Interviewer: The target is an IPExxxVDY family protein from Capnocytophaga canimorsus.

Target sequence: MMVTYRLSEPFFEESFGLIAICAPLEDYRLVYFLNQYLEVSFYKDNSENTEVYQQGFAHYLWRNQDSEIVWRCIANKMVVEIPLKRNSLFKTSAQTLFLMEELKQVDFLLKIESDYCSTTTAELVKRIAAIPLVSAAYEVKTEILKSKYKLIF

Starting minibinder: GPIRWRPLAEFSSLEALEAYMRERGLDRNPREFPPERRYEDGVLTIDFPFVVGNRLYQVTIEVRPQ

Co-folded model of the target and the binder:
Amino acid sequence: MMVTYRLSEPFFEESFGLIAICAPLEDYRLVYFLNQYLEVSFYKDNSENTEVYQQGFAHYLWRNQDSEIVWRCIANKMVVEIPLKRNSLFKTSAQTLFLMEELKQVDFLLKIESDYCSTTTAELVKRIAAIPLVSAAYEVKTEILKSKYKLIF
Amino acid sequence: GPIRWRPLAEFSSLEALEAYMRERGLDRNPREFPPERRYEDGVLTIDFPFVVGNRLYQVTIEVRPQ
């Protein structure tokens, strides 16, 4: 019997476009505007269930049926209310959880799986920035993200 | 899609692995996930995914017949 022990880390060879979106909007309202302004059809995807996403971060998916390209809109924040053990009607503890801890100012992340992402990404940023109540939209360079493994599906 | 893994180090003993991880702080409050087993061509492979400092790692144990 030969036993080996190997330590490994995720290897991110394929790049994807990532757009950060800052907006004080519920996930369903933002997605409505994304569908309108980007002319796509994001729908809530409950079929993907990994331990990273079991915590309940909202995510939406659009699959281009002709090209098989997939785009995802993922909430970067969620607020959970933790009831206190004491008998108080008003004692709750609200806690904000972040998917990408290094991007705490970001509300949503748009992941673009495309062979043409650089040019398309810049155009998408301009369209997203035009959405009402969107305060910021910008491309994120994925090489700076220590948590980018959370965005591999 | 499945995660692609890049080996950082490989050892013939658990003690060597543990020393390597301790030196790099990879044993500090790990969040462990259920291990995954597979058996192919007489090789038993057990993957132990874990998170430290918001970064994902995996220890793989391979048992090969001689």

Designer: All structures and binding changes here are computed predictions, not lab measurements.

Interviewer: Does R4F+P7E+S13L improve affinity? Binder R4 pairs with target E13 and F11, P7 touches target R6, and S13 grazes target Y5.

Designer: No, predicted affinity drops sharply, with no reliable pose. Losing the salt bridge to target E13 may contribute. The starting design remains our template.

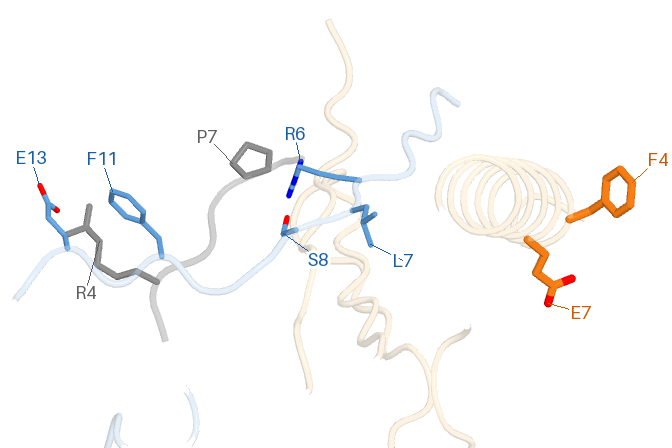
R4F and P7E near target R6, F11 and E13, with old side chains gray, new ones orange and target residues blue. Throughout, dashed lines are the polar contacts of just the one model drawn; the text goes by what most predictions agree on, which may be fewer bonds.

Interviewer: How well does it bind after I3P+L56F+Q58E? I3 and L56 rest on target P10, L56 also on target Y149, and Q58's backbone bonds to target S8.

Designer: Probably less well, and the pose is uncertain. Phenylalanine may crowd the space that leucine fills.

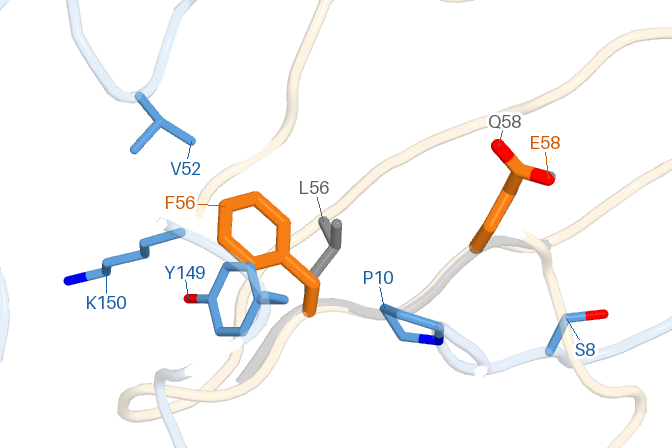
L56F and Q58E near target S8, P10 and Y149.

Interviewer: Should G1Q+P7L+N54D go forward? G1's backbone bonds to target F153, P7 meets target R6, and loop residue N54 brushes target K146.

Designer: It's optional, as predicted binding seems unaffected, so the template stays. Leucine still touches target R6, while G1's bond and binder E10's salt bridge vanish, suggesting neither is essential.

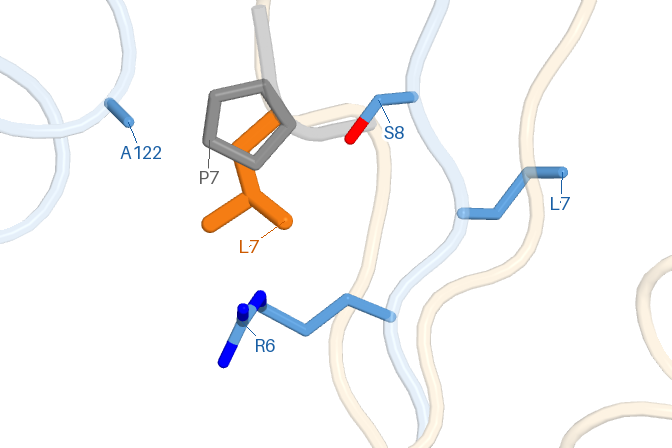
P7L beside target R6, L7 and S8.

Interviewer: Does R4Y+F50E+V59A bind more or less avidly? R4 pairs with target E13, F50 lies against target L7, and V59 barely reaches it.

Designer: Far less avidly, by prediction, with no dependable pose. Glutamate probably suits that greasy leucine poorly, and the arginine's charge is gone too.

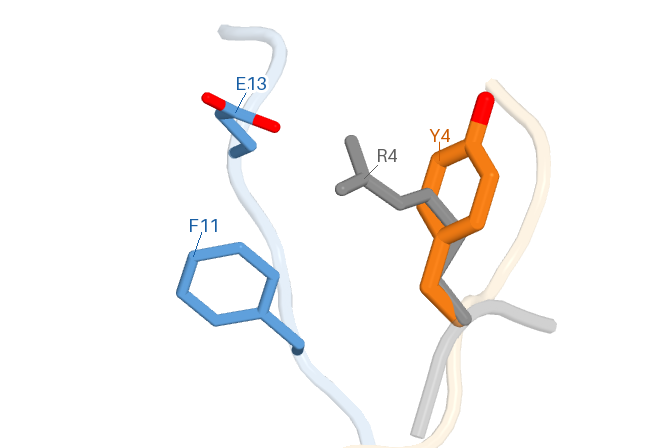
R4Y beside target F11 and E13.

Interviewer: What's the verdict on W5Q+N54F+R55V? W5 covers target S8 through P10, N54 skims target K146, and R55 has no stable partner.

Designer: Unfavourable, with weaker predicted binding and an unsettled pose. Glutamine probably cannot replace tryptophan's broad surface.

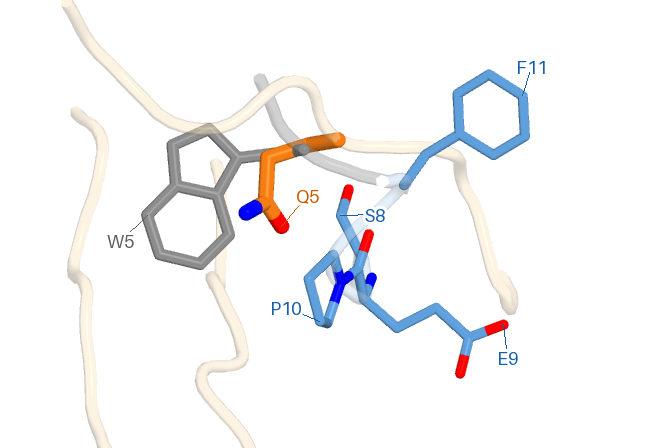
W5Q beside target S8, E9 and P10.

Interviewer: Does R6E+F33Y+L56F raise affinity? Binder R6 forms a salt bridge with target E9, F33 touches target E51, and L56 meets target P10 and Y149.

Designer: No, computed affinity falls, and no trustworthy pose emerges. The reversed charge could repel target E9, though L56F also appeared in an earlier loss.

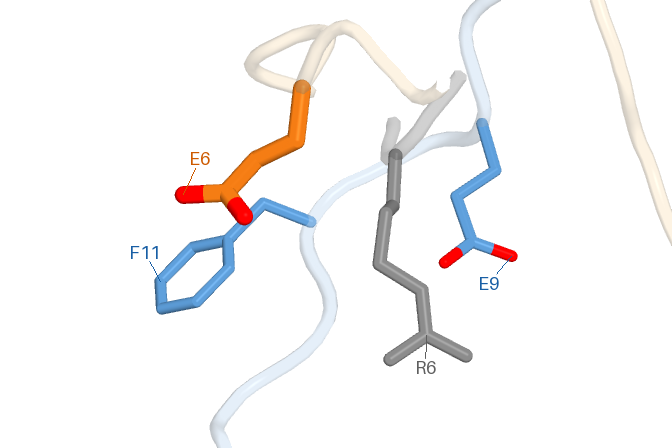
R6E beside target E9 and F11.

Interviewer: How does it bind after P2K+E10T+S12E? P2 has no steady contact, E10 touches target T4 and pairs with target R6, and S12 grazes target V3 and Y5.

Designer: Probably better, and this becomes the template. The new residues touch only lightly, but binder I3 now reaches target Y53, and F33 settles on target V52 and Y53. That packing may outweigh the lost salt bridge, though no single mutation can be credited.

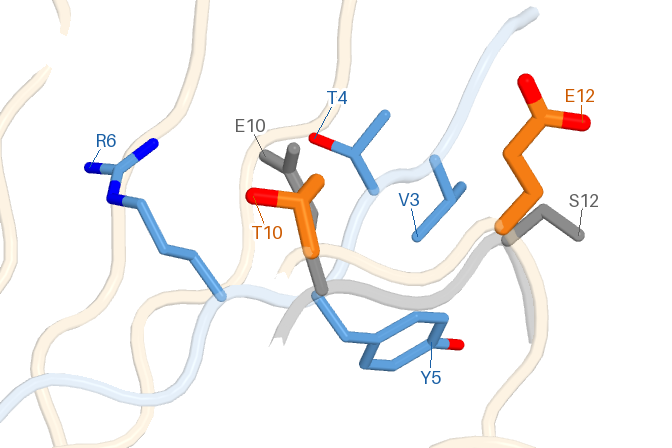
E10T and S12E along target V3 through R6.

Interviewer: Should F48D+P49R+Q58M be kept? On neighbouring strands, F48 makes no stable target contact, P49 brushes target Y53, and Q58's backbone bonds to target S8.

Designer: No, it seems to undermine predicted binding badly. Methionine keeps the backbone bond, but R49 finds no partner, and binder I3 loses its packing. Aspartate at 48 may disturb the binder's own fold.

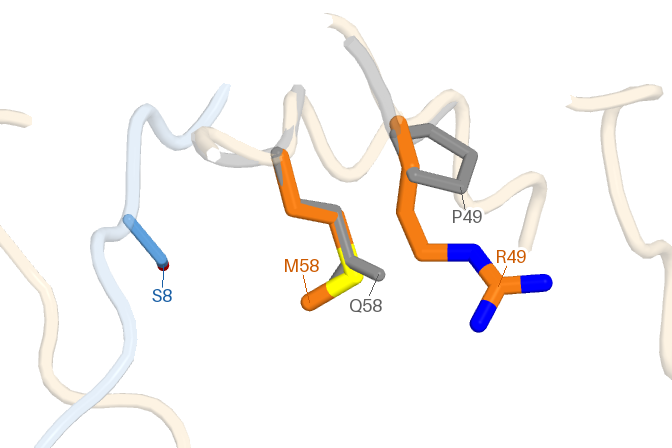
Q58M and P49R, with target S8.

Interviewer: Is R4E+L8P+F11Y more or less avid? The backbones of binder R4, L8 and F11 bond to target F11, L7 and Y5 respectively.

Designer: Much less avid in the prediction, with no credible pose. Proline lacks the amide hydrogen used in strand pairing, and glutamate at 4 could repel target E13.

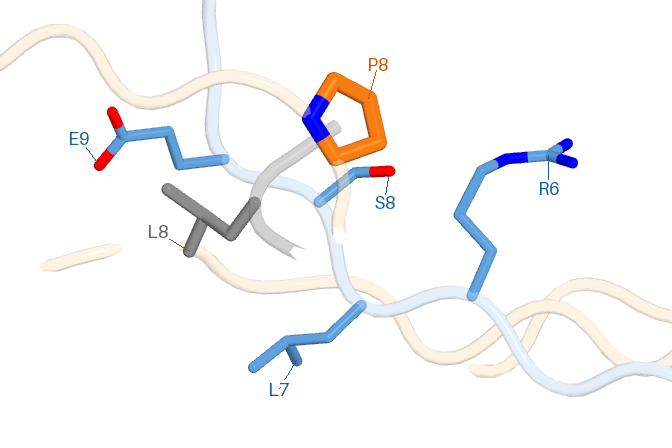
L8P against target R6 through E9.

Interviewer: Your verdict on P49Q+V51I+N54D? P49 grazes target Y53, V51 grazes target Y149, and N54 now rests on target K146.

Designer: Unfavourable: modelled binding weakens. None of the new residues holds a contact, and the template's added packing on target V52 and Y53 disappears, which may explain it.

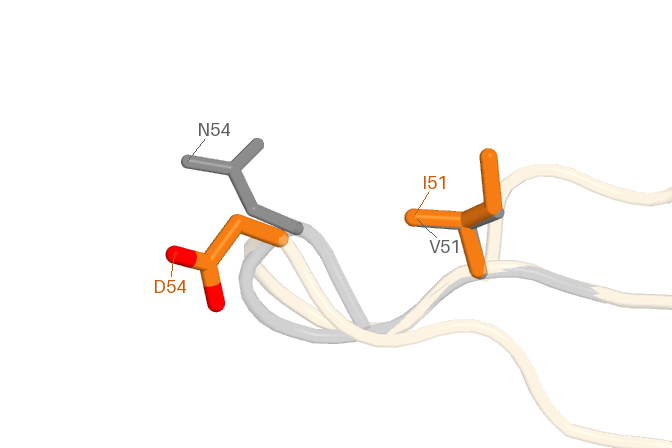
N54D and V51I, with no target residue close enough to draw.

Interviewer: Does P49I+V59P+R64W improve affinity? P49 skims target Y53. In the final strand, V59 skims target R6 and L7, and R64's backbone bonds to target M2.

Designer: No, predicted affinity plunges, leaving the pose unresolved. Proline plausibly distorts a strand that pairs with the target.

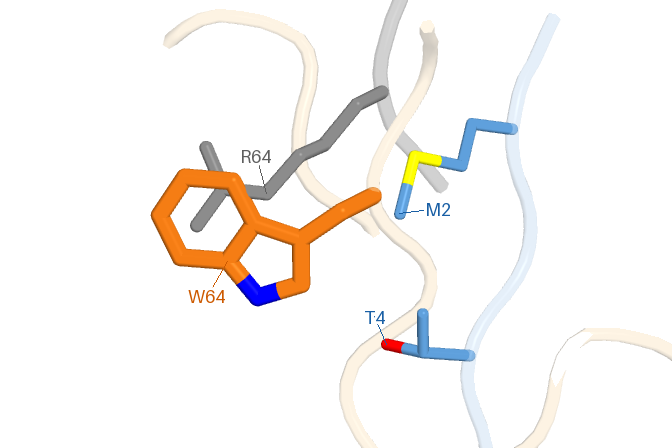
R64W beside target M2 and T4.

Interviewer: How is binding after F11L+R55K+L56N? Binder F11's backbone bonds to target Y5, R55 now leans on target K146, and L56 contacts target P10, Y53 and Y149.

Designer: Probably far weaker, without a convincing pose. Polar asparagine seems a poor match for those rings.

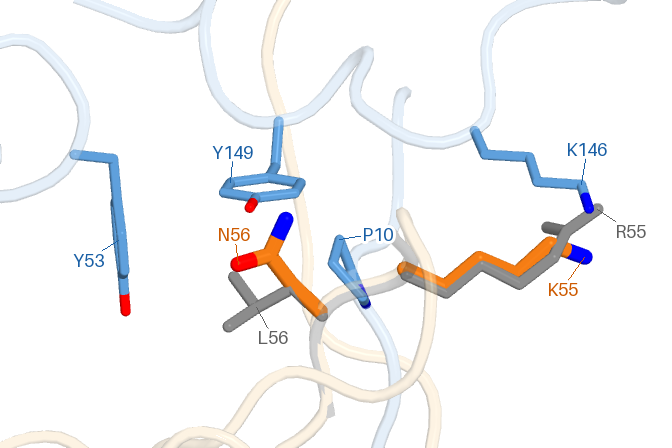
L56N and R55K near target P10, Y53, K146 and Y149.

Interviewer: Should G1E+T10D+E12L go forward? G1 bonds to target F153, while T10 and E12 lightly touch the target strand around Y5.

Designer: No, modelled binding suffers greatly. Aspartate restores a salt bridge to target R6, but G1's bond and the packing on target V52 and Y53 are lost. Again, that packing may matter more than the charge pair.

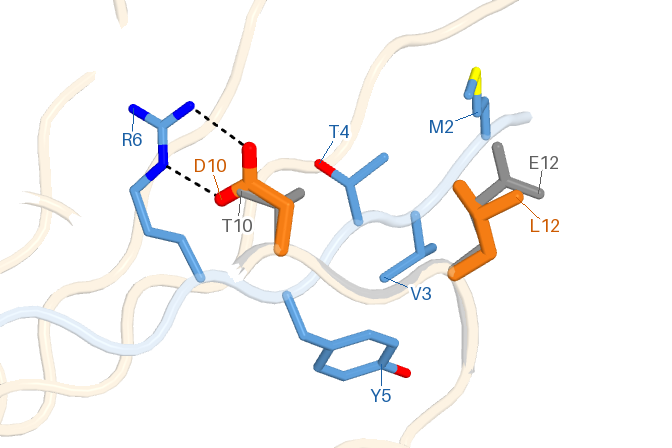
T10D and E12L along target M2 through R6.

Interviewer: Is L26F+N54F+L56V more or less avid than the template? Loop residue L26 barely meets target L7, N54 touches target K146, and L56 sits against target P10, Y53 and Y149.

Designer: Far less avid, as computed, and the pose is doubtful. Valine may be too short to reach those rings, though either phenylalanine could also interfere.

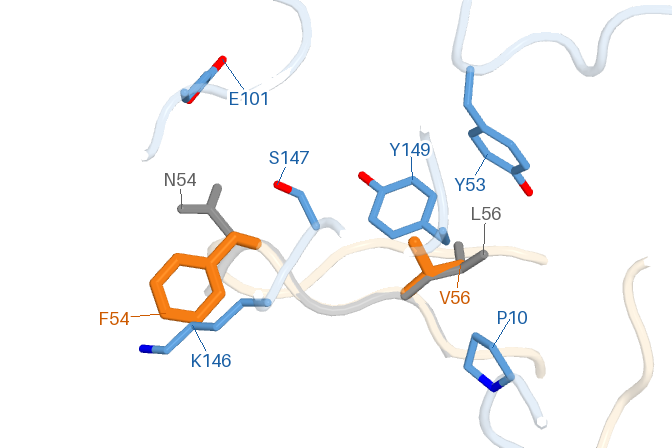
L56V and N54F near target P10, Y53, K146 and Y149.

Interviewer: What's the verdict on V51I+I61V+R64K? V51 brushes target Y149, I61 lies on target Y5, and R64's backbone bonds to target M2.

Designer: Unfavourable, with weaker predicted binding. Isoleucine at 51 presses closer to target Y149 and the other contacts survive, though binder I3 leaves target Y53. The contacts don't clearly explain this loss.

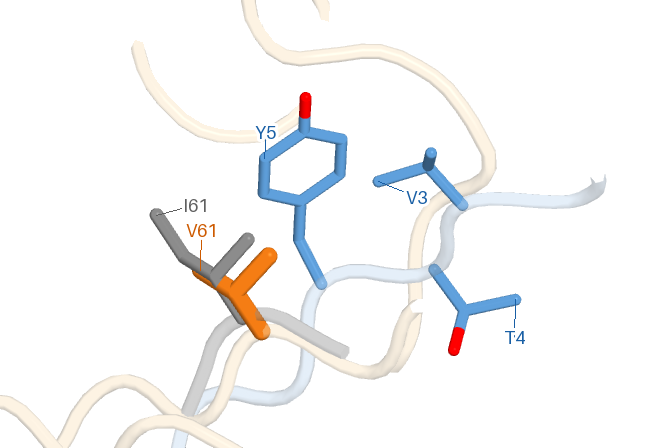
I61V beside target V3, T4 and Y5.

Interviewer: Does R6Q+F11D+L56A help affinity? Binder R6 pairs with target E9, F11 bonds to target Y5, and L56 rests against target P10 and its neighbouring tyrosines.

Designer: No, expected affinity drops steeply, with no reliable pose. Removing a positive charge and two hydrophobic side chains offers several possible causes.

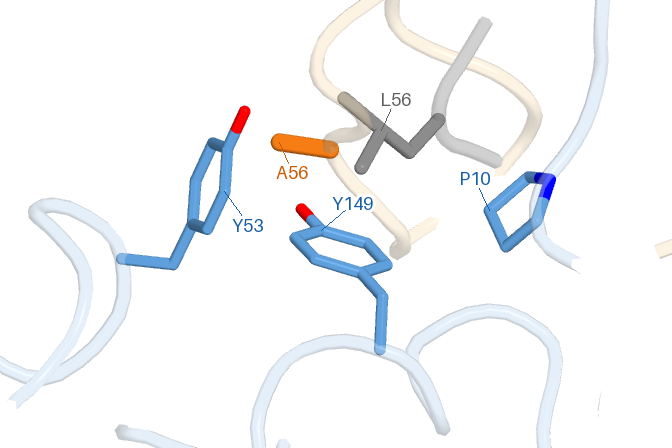
L56A near target P10, Y53 and Y149.

Interviewer: How well does it bind after R31Q+P49R+Q58M? R31 has no steady target contact, P49 grazes target Y53, and Q58's backbone bonds to target S8.

Designer: Probably much better, making this the template. R49 forms a salt bridge with target E51, a plausible source of the gain, although I3 and L56 release target Y53. Methionine keeps the backbone bond, and Q31 makes no contact. Since P49R+Q58M fared badly alongside F48D, that aspartate looks responsible there, though R31Q might help here.

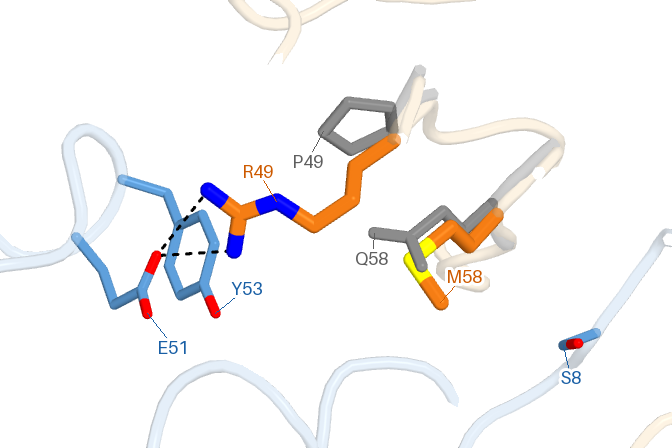
Q58M and P49R near target S8, E51 and Y53.

Interviewer: Should A9D+G53Y+L56V be adopted? A9's backbone bonds to target L7, loop residue G53 brushes target K146, and L56 touches target P10 and Y149.

Designer: No, it seems to weaken predicted binding severely, and the pose is uncertain. The loop may need glycine's flexibility, and valine again shortens position 56.

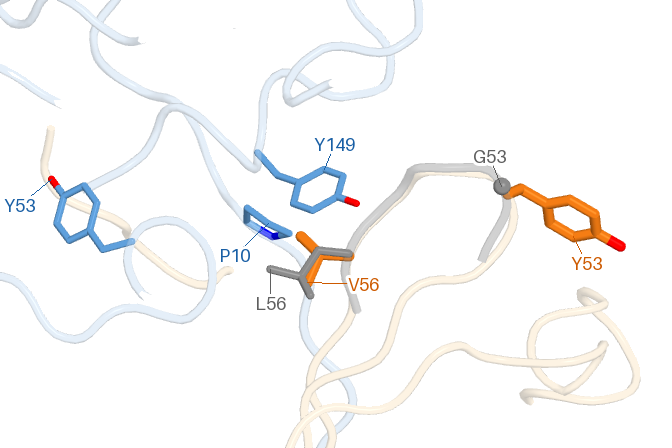
L56V and G53Y near target P10, Y53 and Y149.

Interviewer: Is P7S+L56Y+M58Q more or less avid? P7 touches target R6, L56 meets target P10 and Y149, and M58 bonds to target S8.

Designer: Far less avid, by prediction. Serine and glutamine keep their contacts, but tyrosine loses target Y149, binder F33 leaves target V52 and Y53, and F50 leaves target L7. The larger ring may shift the binder, though losing methionine could also matter.

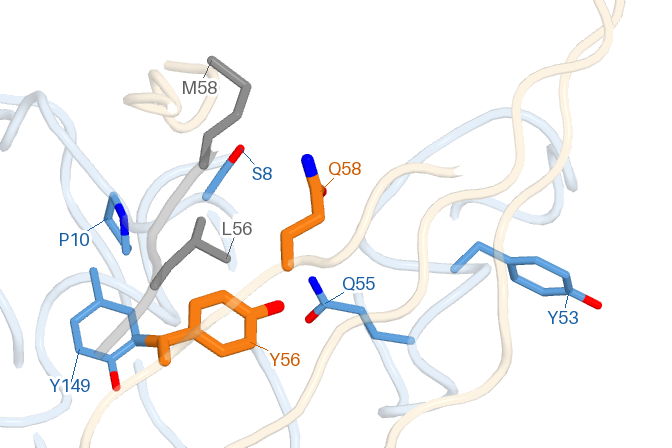
L56Y and M58Q near target S8, P10, Y53 and Y149.

Interviewer: Which design is best overall?

Designer: The one carrying P2K+E10T+S12E and R31Q+P49R+Q58M, with a confidently modelled interface and far better predicted binding than the start.

Final sequence: GKIRWRPLATFESLEALEAYMRERGLDRNPQEFPPERRYEDGVLTIDFRFVVGNRLYMVTIEVRPQ

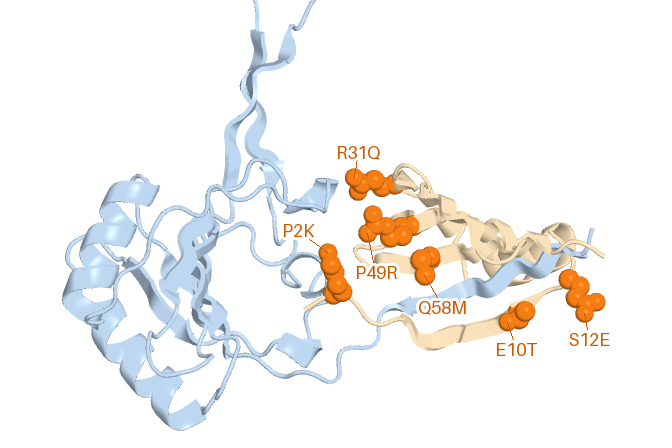
The final complex, with the target pale blue, the binder pale orange and side chains changed from the start as orange spheres.

Interviewer: What does this target want from a binder?

Designer: The predictions favor backbone pairing along target M2 through F11, using binder residues 4 to 11 and 58 to 64. They favor arginines at binder 4, 6 and 49, facing target E13, E9 and E51.

Hydrophobic side chains supply the packing: binder I3, W5 and L56 around target P10, F33 on target V52 and Y53, Y20 and F50 on target L7, and L14, L17 and I61 on target Y5. Leucine looks best at 56, since every variant replacing it lost ground, while the better designs have threonine at 10 and the best has methionine at 58.

The predictions argue against new prolines within the pairing strands, acids facing target glutamates, and charges replacing binder F48 or F50. Because the mutations came in groups, each of these preferences remains an inference.